Target, sulfhydryl oxidase: MDDDDCPLDRQKLGHMSWGLLHTMAAYYPKNPSRDDQEDMLAFIQLLAKFYPCPICARHFQQEIRALPPDVSSQVGLVNWFCTVHNRVNKRLGKPLFDCSKVWQRWKYGWDDGSCNY

Starting antibody Fv, with VH and VL each numbered sequentially: VH: DVQLQESGPSLVKPSQTLSLTCSVTGDSITLHWNSWIRKFPGNRLEYMGYVDLLGDTEYNPSLKSRISITRDTSKNQYYLDLNSVTTEDTATYYCANVGGKYWGQGTLVTVSA VL: DIVLTQSPATLSVTPGNSVSLSCRASQSVDDFLHWYQQKSHESPRLLIKFADELESGIPSRFSGSGSGTDFTLSINSVETEDFGMYFCQQAASPSLTFGGGTKLEIK

The structures and binding effects described here may be plausible, but all were computed rather than measured.

## Design 1: histidine at VH 54

VH L54->H ranked worse than the starting design, which remained the template. In CDR-H2, leucine had rested against A42, Q45 and L46 of a target helix, whereas histidine kept only L46. A flat, more polar ring probably fitted this largely nonpolar patch less well.

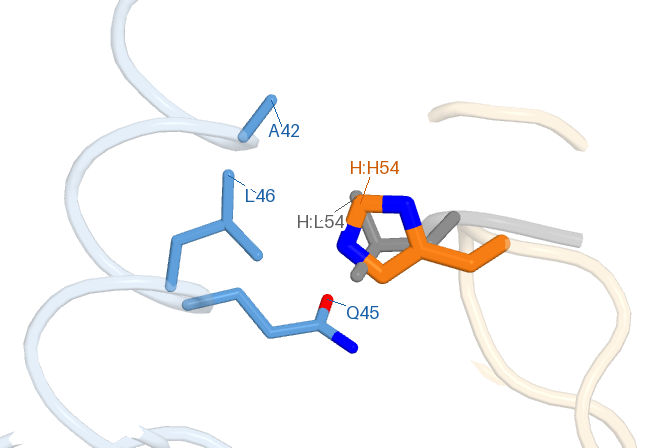
VH L54->H, with the old side chain in gray, the new one in orange and target A42, Q45 and L46 in blue. These views use one predicted model apiece and draw its polar contacts as dashes; the text follows the consensus of the predictions, so the two can differ.

## Design 2: asparagine at VH 54

VH L54->N also ranked worse and was dropped. Asparagine only grazed target Q45, giving up A42 and L46. Both replacements thus pointed to the value of leucine's hydrocarbon surface.

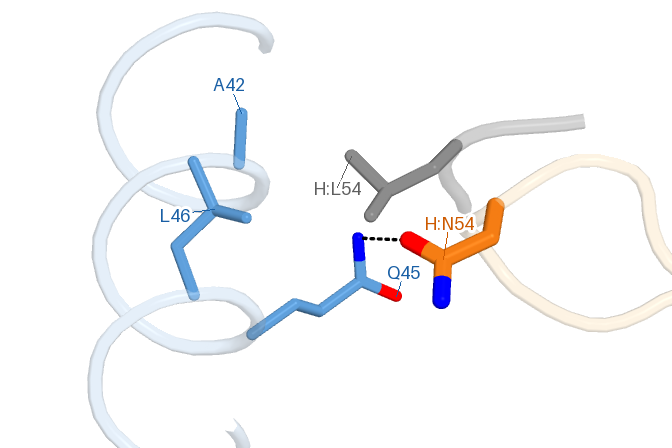
VH L54->N beside target A42, Q45 and L46.

## Design 3: glutamate at VL 31

VL D31->E left the ranking about the same and was not kept. The longer CDR-L1 acid moved its salt bridge from target R87 to R91 while still touching R87. It also approached target E63, a like charge, so the trade apparently offered no net benefit.

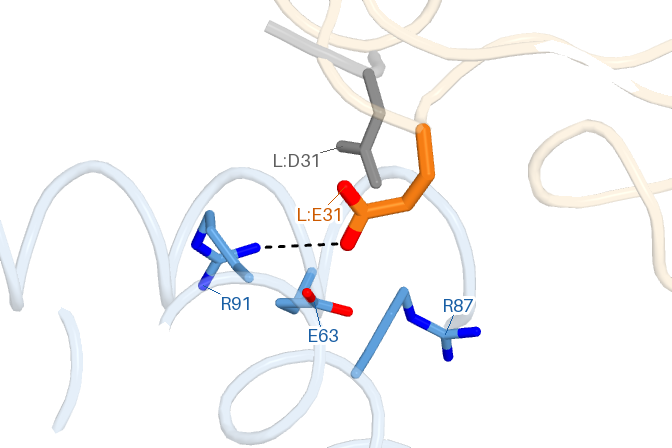
VL D31->E with target E63, R87 and R91.

## Design 4: glycine at VL 52

With VL D52->G, the design ranked about level, and the template stood. CDR-L2 lost its salt bridges from VL D52 to target K90 and from VL E53 to target R87. These pairs may have contributed little, as is common when water competes for charged groups.

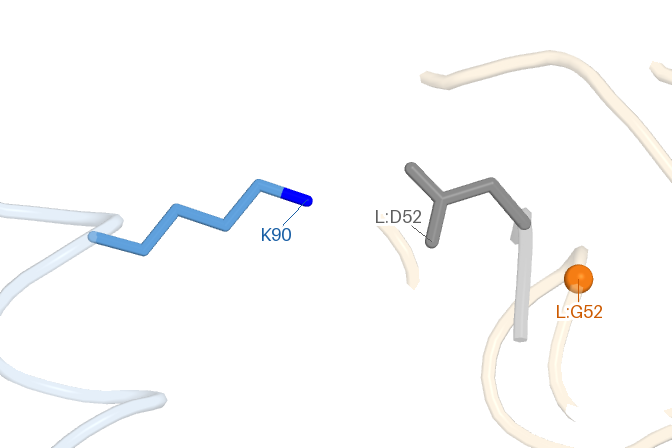
VL D52->G near target K90.

## Design 5: glutamate at VH 52

VH D52->E made little difference to the ranking and was set aside. Glutamate preserved the hydrogen bond from CDR-H2 to target Q45, though not aspartate's close packing against it. The hydrogen bond seemed sufficient.

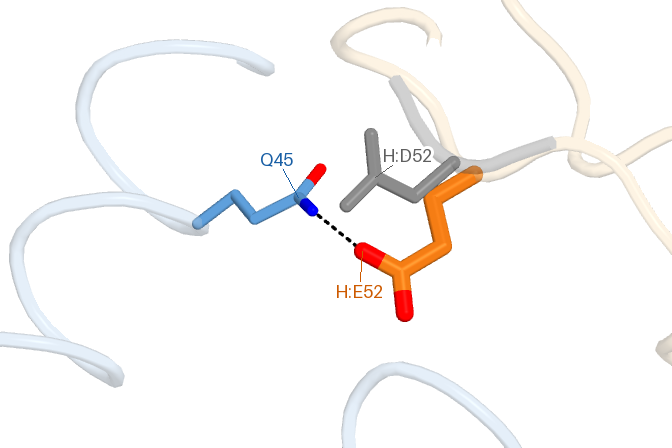
VH D52->E beside target Q45.

## Design 6: aspartate at VL 93

VL S93->D ranked better and became the template. This CDR-L3 serine had made no consistent contact, and aspartate only brushed target R65, but VH Y50 and VL L96 now lay against that arginine. A nearby negative charge may have favored R65, although no salt bridge appeared.

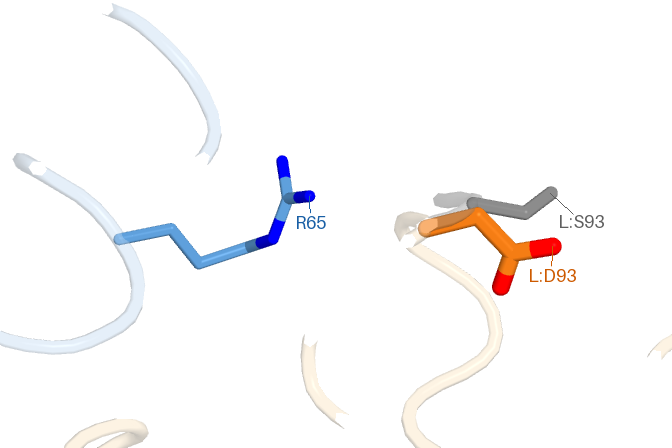
VL S93->D near target R65.

## Design 7: VH 50 and 54, VL 32 and 96

Combining VH Y50->F and L54->N with VL F32->G and L96->I ranked far worse, leaving the template unchanged. Glycine removed the CDR-L1 ring that had covered target Q62, E63 and A66. VH F50 and VL I96 both let go of target R65, and VH N54 merely skimmed leucine's patch. Asparagine had already been unfavorable alone, but the other mutations' shares could not be separated.

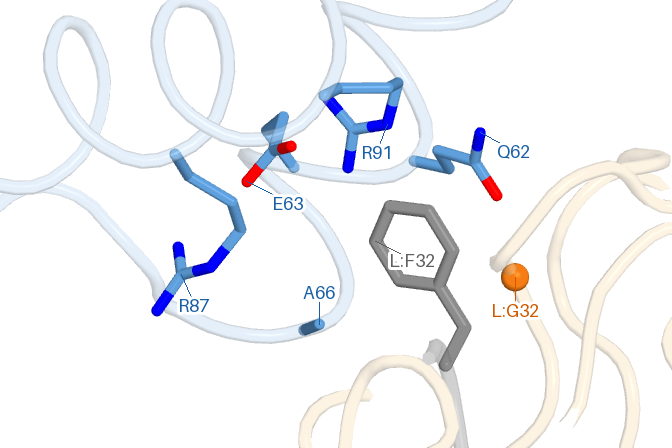
VL F32->G with target Q62, E63, A66, R87 and R91.

## Design 8: VH 28 and 98, VL 32 and 92

VH S28->D and V98->D, together with VL F32->Y and A92->T, ranked far worse and were discarded. VH D28 gained a salt bridge to target R34 but sat near the acidic E38. In CDR-H3, VH D98 touched target P68 instead of R65, while VL T92 lost a backbone hydrogen bond to R65. VL Y32 added hydrogen bonds to target E63 and R91. Losses around R65 may have outweighed the new polar contacts.

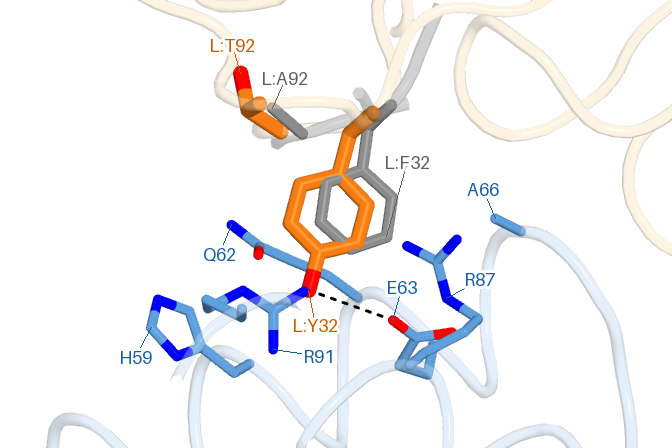
VL F32->Y and A92->T with target residues including Q62, E63 and R91.

## Design 9: glutamine at VH 31

VH L31->Q ranked worse, so leucine stayed. From CDR-H1 it had nestled among target R34, Q37, E38 and L41, whereas glutamine offered only a hydrogen bond to Q37. Neighboring VH T30 also lost its hold on target E38, suggesting that leucine helped seat the loop.

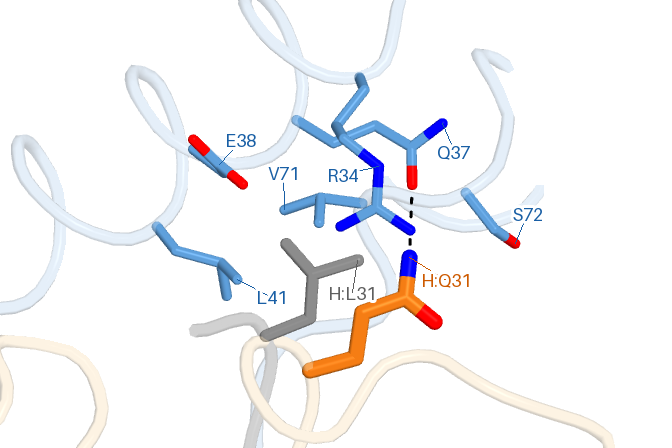
VH L31->Q with target residues including R34, Q37, E38 and L41.

## Design 10: VH 30, 52 and 54, VL 92

A design carrying VH T30->Q, D52->Y and L54->E plus VL A92->N ranked far worse and went no further. VH Q30 and Y52 lost the hydrogen bonds to target E38 and Q45, respectively, and VH E54 left the nonpolar patch altogether. VL N92 added a hydrogen bond to target Q62, which apparently could not offset the disruption in VH.

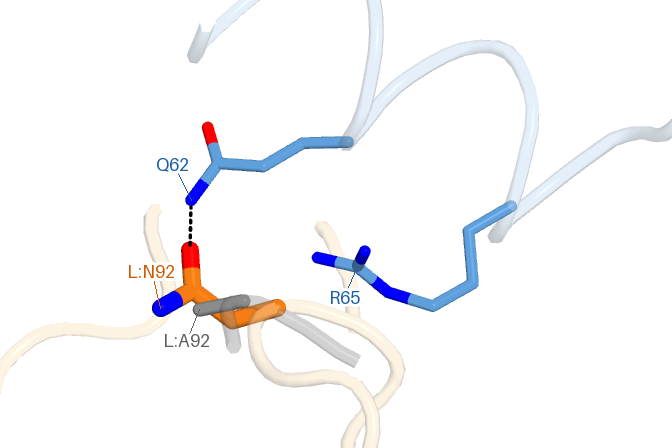
VL A92->N beside target Q62 and R65.

## Design 11: leucine at VL 50

VL F50->L ranked roughly even with the template and was not adopted. Leucine kept the CDR-L2 contacts with target L67 and R87 but lost A66, which VL A91 picked up. Hydrophobic bulk seemed adequate here without an aromatic ring.

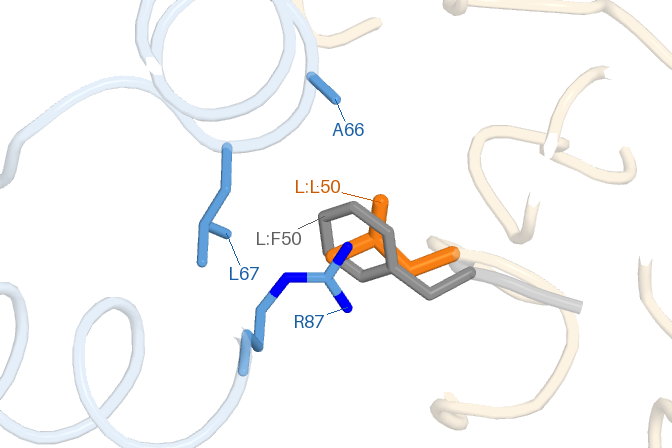
VL F50->L with target A66, L67 and R87.

## Design 12: tyrosine at VH 53

A better ranking followed VH L53->Y, making it the new template. Tyrosine retained leucine's contact with target L41 and the backbone hydrogen bond to Q45, and spread onto Q45 and P69. VH W33 gained a hydrogen bond to target Q45 while leaving I64. Fuller coverage around Q45 plausibly explained the gain.

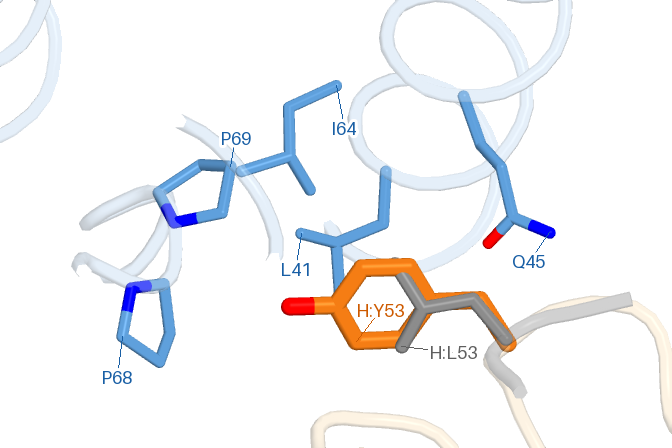
VH L53->Y with target L41, Q45, I64, P68 and P69.

## Design 13: VH 28, 50 and 99, VL 91

VH S28->A, Y50->R and G99->A with VL A91->S ranked better, and all were carried into the template. In CDR-H3, VH A99 settled against target P68, which glycine had only grazed. VL S91 kept its backbone hydrogen bond to target R65 and shifted its packing from A66 to R65. VH A28 still touched target R34, and VH R50 had no lasting partner. VH Y53 lost target P69 and its backbone bond to Q45. Snug small residues may have helped, but no mutation was tested alone.

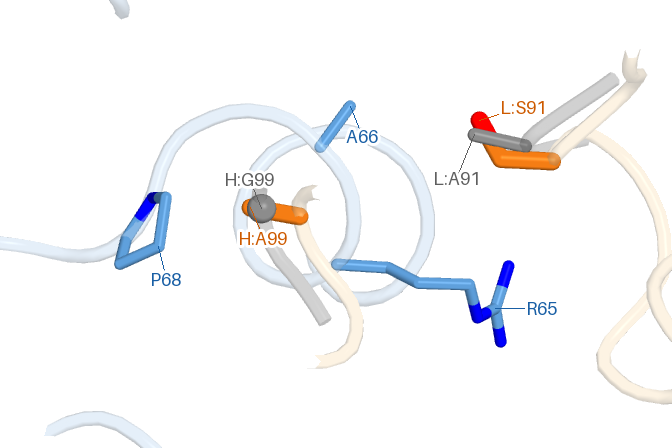
VL A91->S and VH G99->A with target R65, A66 and P68.

## Design 14: glutamate at VL 32

VL F32->E ranked far worse and was rejected. Phenylalanine had lain across target H59, Q62 and E63. Glutamate kept Q62 and formed a salt bridge with target R91, but brought its negative charge close to E63. VL S91 and P94 also lost their packing against target R65. Reduced coverage and repulsion probably cost more than the bridge returned.

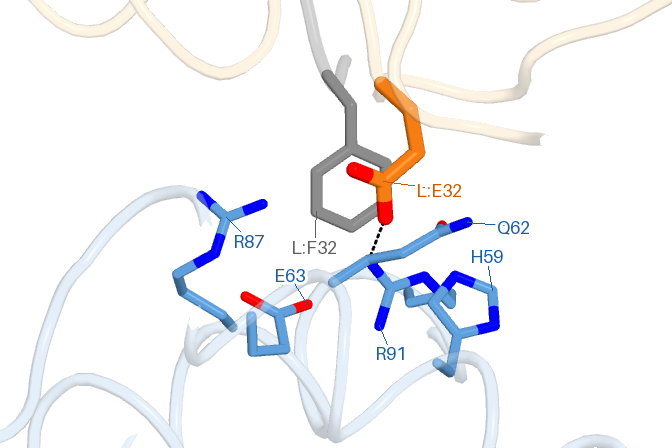
VL F32->E with target H59, Q62, E63, R87 and R91.

## Design 15: VH 54, VL 30, 50 and 93

VH L54->I plus VL D30->S, F50->Q and D93->R ranked far worse, so the template held. Isoleucine preserved leucine's contacts, but VL S30 lost a salt bridge to target R91 and VL Q50 lost target L67. VL R93 made no stable contact and reversed a previously favorable charge near target R65. That reversal was a plausible contributor, though not isolated, as was the loss of VH D52's hydrogen bond to target Q45.

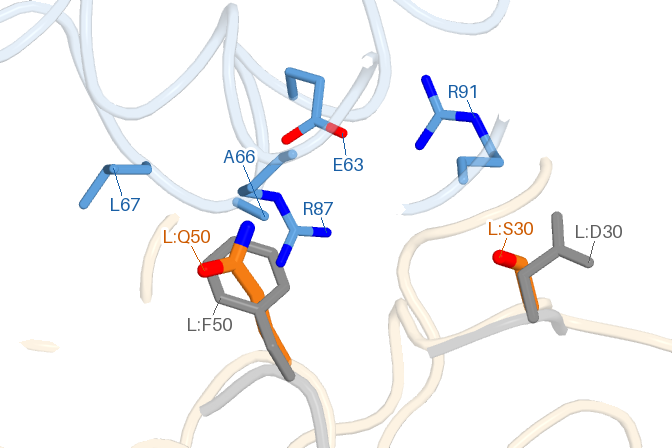
VL F50->Q and D30->S with target E63, A66, L67, R87 and R91.

## Design 16: arginine at VL 91

VL S91->R ranked worse, and serine was retained. Serine had sat against target R65 and bonded to it through its own backbone. Arginine instead bonded to the backbone of R65 and leaned on A66, while VL E53 lost its salt bridge to target R87. A long cation may have suited this arginine-rich surface poorly.

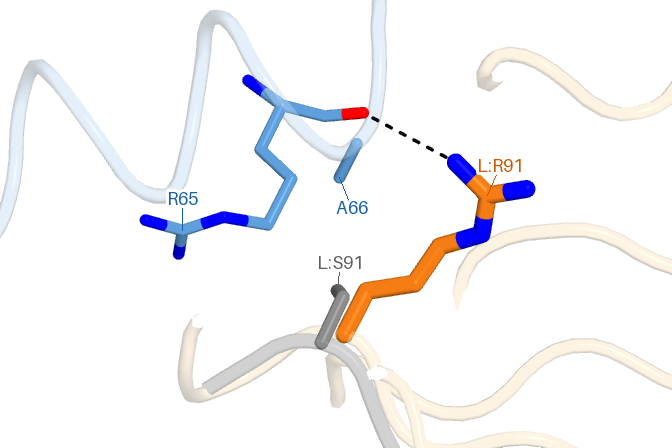
VL S91->R beside target R65 and A66.

## Design 17: glycine at VL 30

The ranking hardly moved with VL D30->G, which was not kept. The CDR-L1 salt bridge to target R91 vanished with no other contact changes, suggesting that it was dispensable and that its loss alone had not caused the drop in design 15.

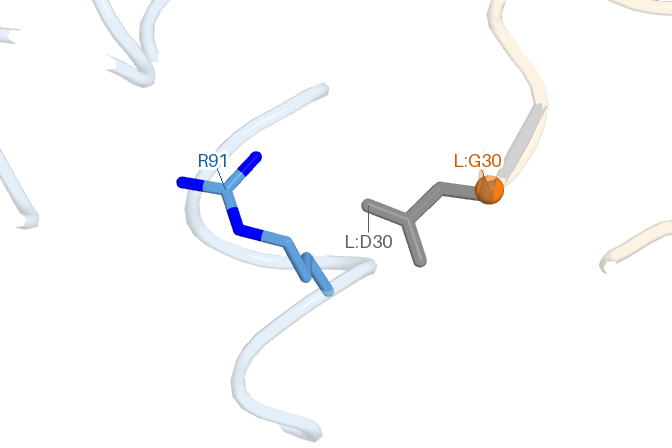
VL D30->G near target R91.

## Design 18: VH 31 and 53, VL 30 and 49

Together, VH L31->A and Y53->S with VL D30->N and K49->R ranked far worse and were dropped. VH A31 made only glancing contacts where leucine had fitted against target Q37, E38 and L41. VH S53 still touched target L41 and hydrogen-bonded to Q45, but the ring's packing and VH W33's bond to Q45 were gone. VL N30 lost target R91, while framework VL R49 kept its bond to the target A66 backbone and added L67. Shrinking the two VH side chains was the likeliest cause, though unproven.

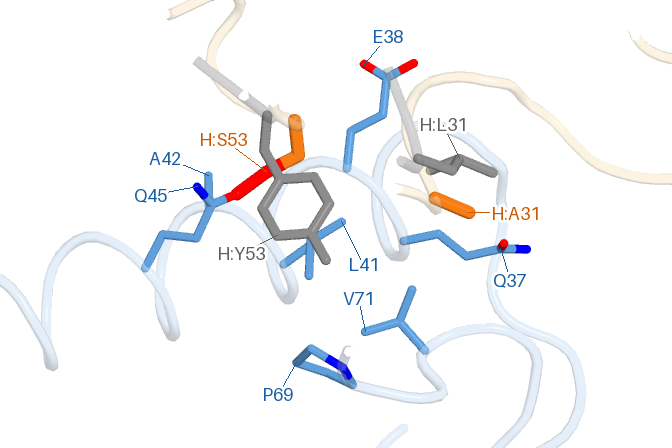
VH Y53->S and L31->A with target residues including Q37, E38, L41 and Q45.

## What the predictions favored

Design 13 was the best overall, ranking far better than the start with a confidently predicted interface. It carried VH S28->A, Y50->R, L53->Y and G99->A, and VL A91->S and S93->D.

Final sequence: VH: DVQLQESGPSLVKPSQTLSLTCSVTGDAITLHWNSWIRKFPGNRLEYMGRVDYLGDTEYNPSLKSRISITRDTSKNQYYLDLNSVTTEDTATYYCANVAGKYWGQGTLVTVSA VL: DIVLTQSPATLSVTPGNSVSLSCRASQSVDDFLHWYQQKSHESPRLLIKFADELESGIPSRFSGSGSGTDFTLSINSVETEDFGMYFCQQSADPSLTFGGGTKLEIK

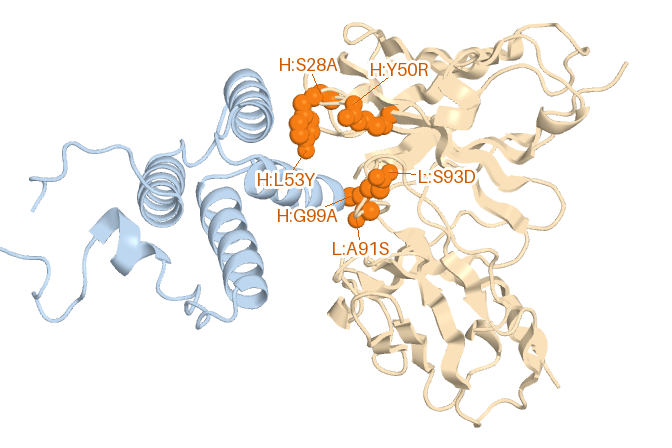
The final complex, with the target in pale blue, the binder in pale orange and side chains that differ from the start as orange spheres.

Along the target helix from Q37 to L46, the predictions favored nonpolar bulk: leucine at VH 31 and 54, and tyrosine at VH 53. Hydrogen bonds from VH T30 to target E38, and from VH W33 and an acid at VH 52 to target Q45, accompanied that packing.

Across target H59 to P68, they favored phenylalanine at VL 32, a hydrophobic residue at VL 50 and aspartate at VL 93. Small residues at VL 91 and 92 and VH 99, with valine at VH 98, completed the best arrangement around target Q62, R65 and P68.

The changes to avoid were polar replacements at VH 31 or 54, removal of the VL 32 ring, and arginine at VL 91 or possibly VL 93. Salt bridges from VL 30 and 52 appeared expendable, and new polar contacts generally did not make up for lost packing.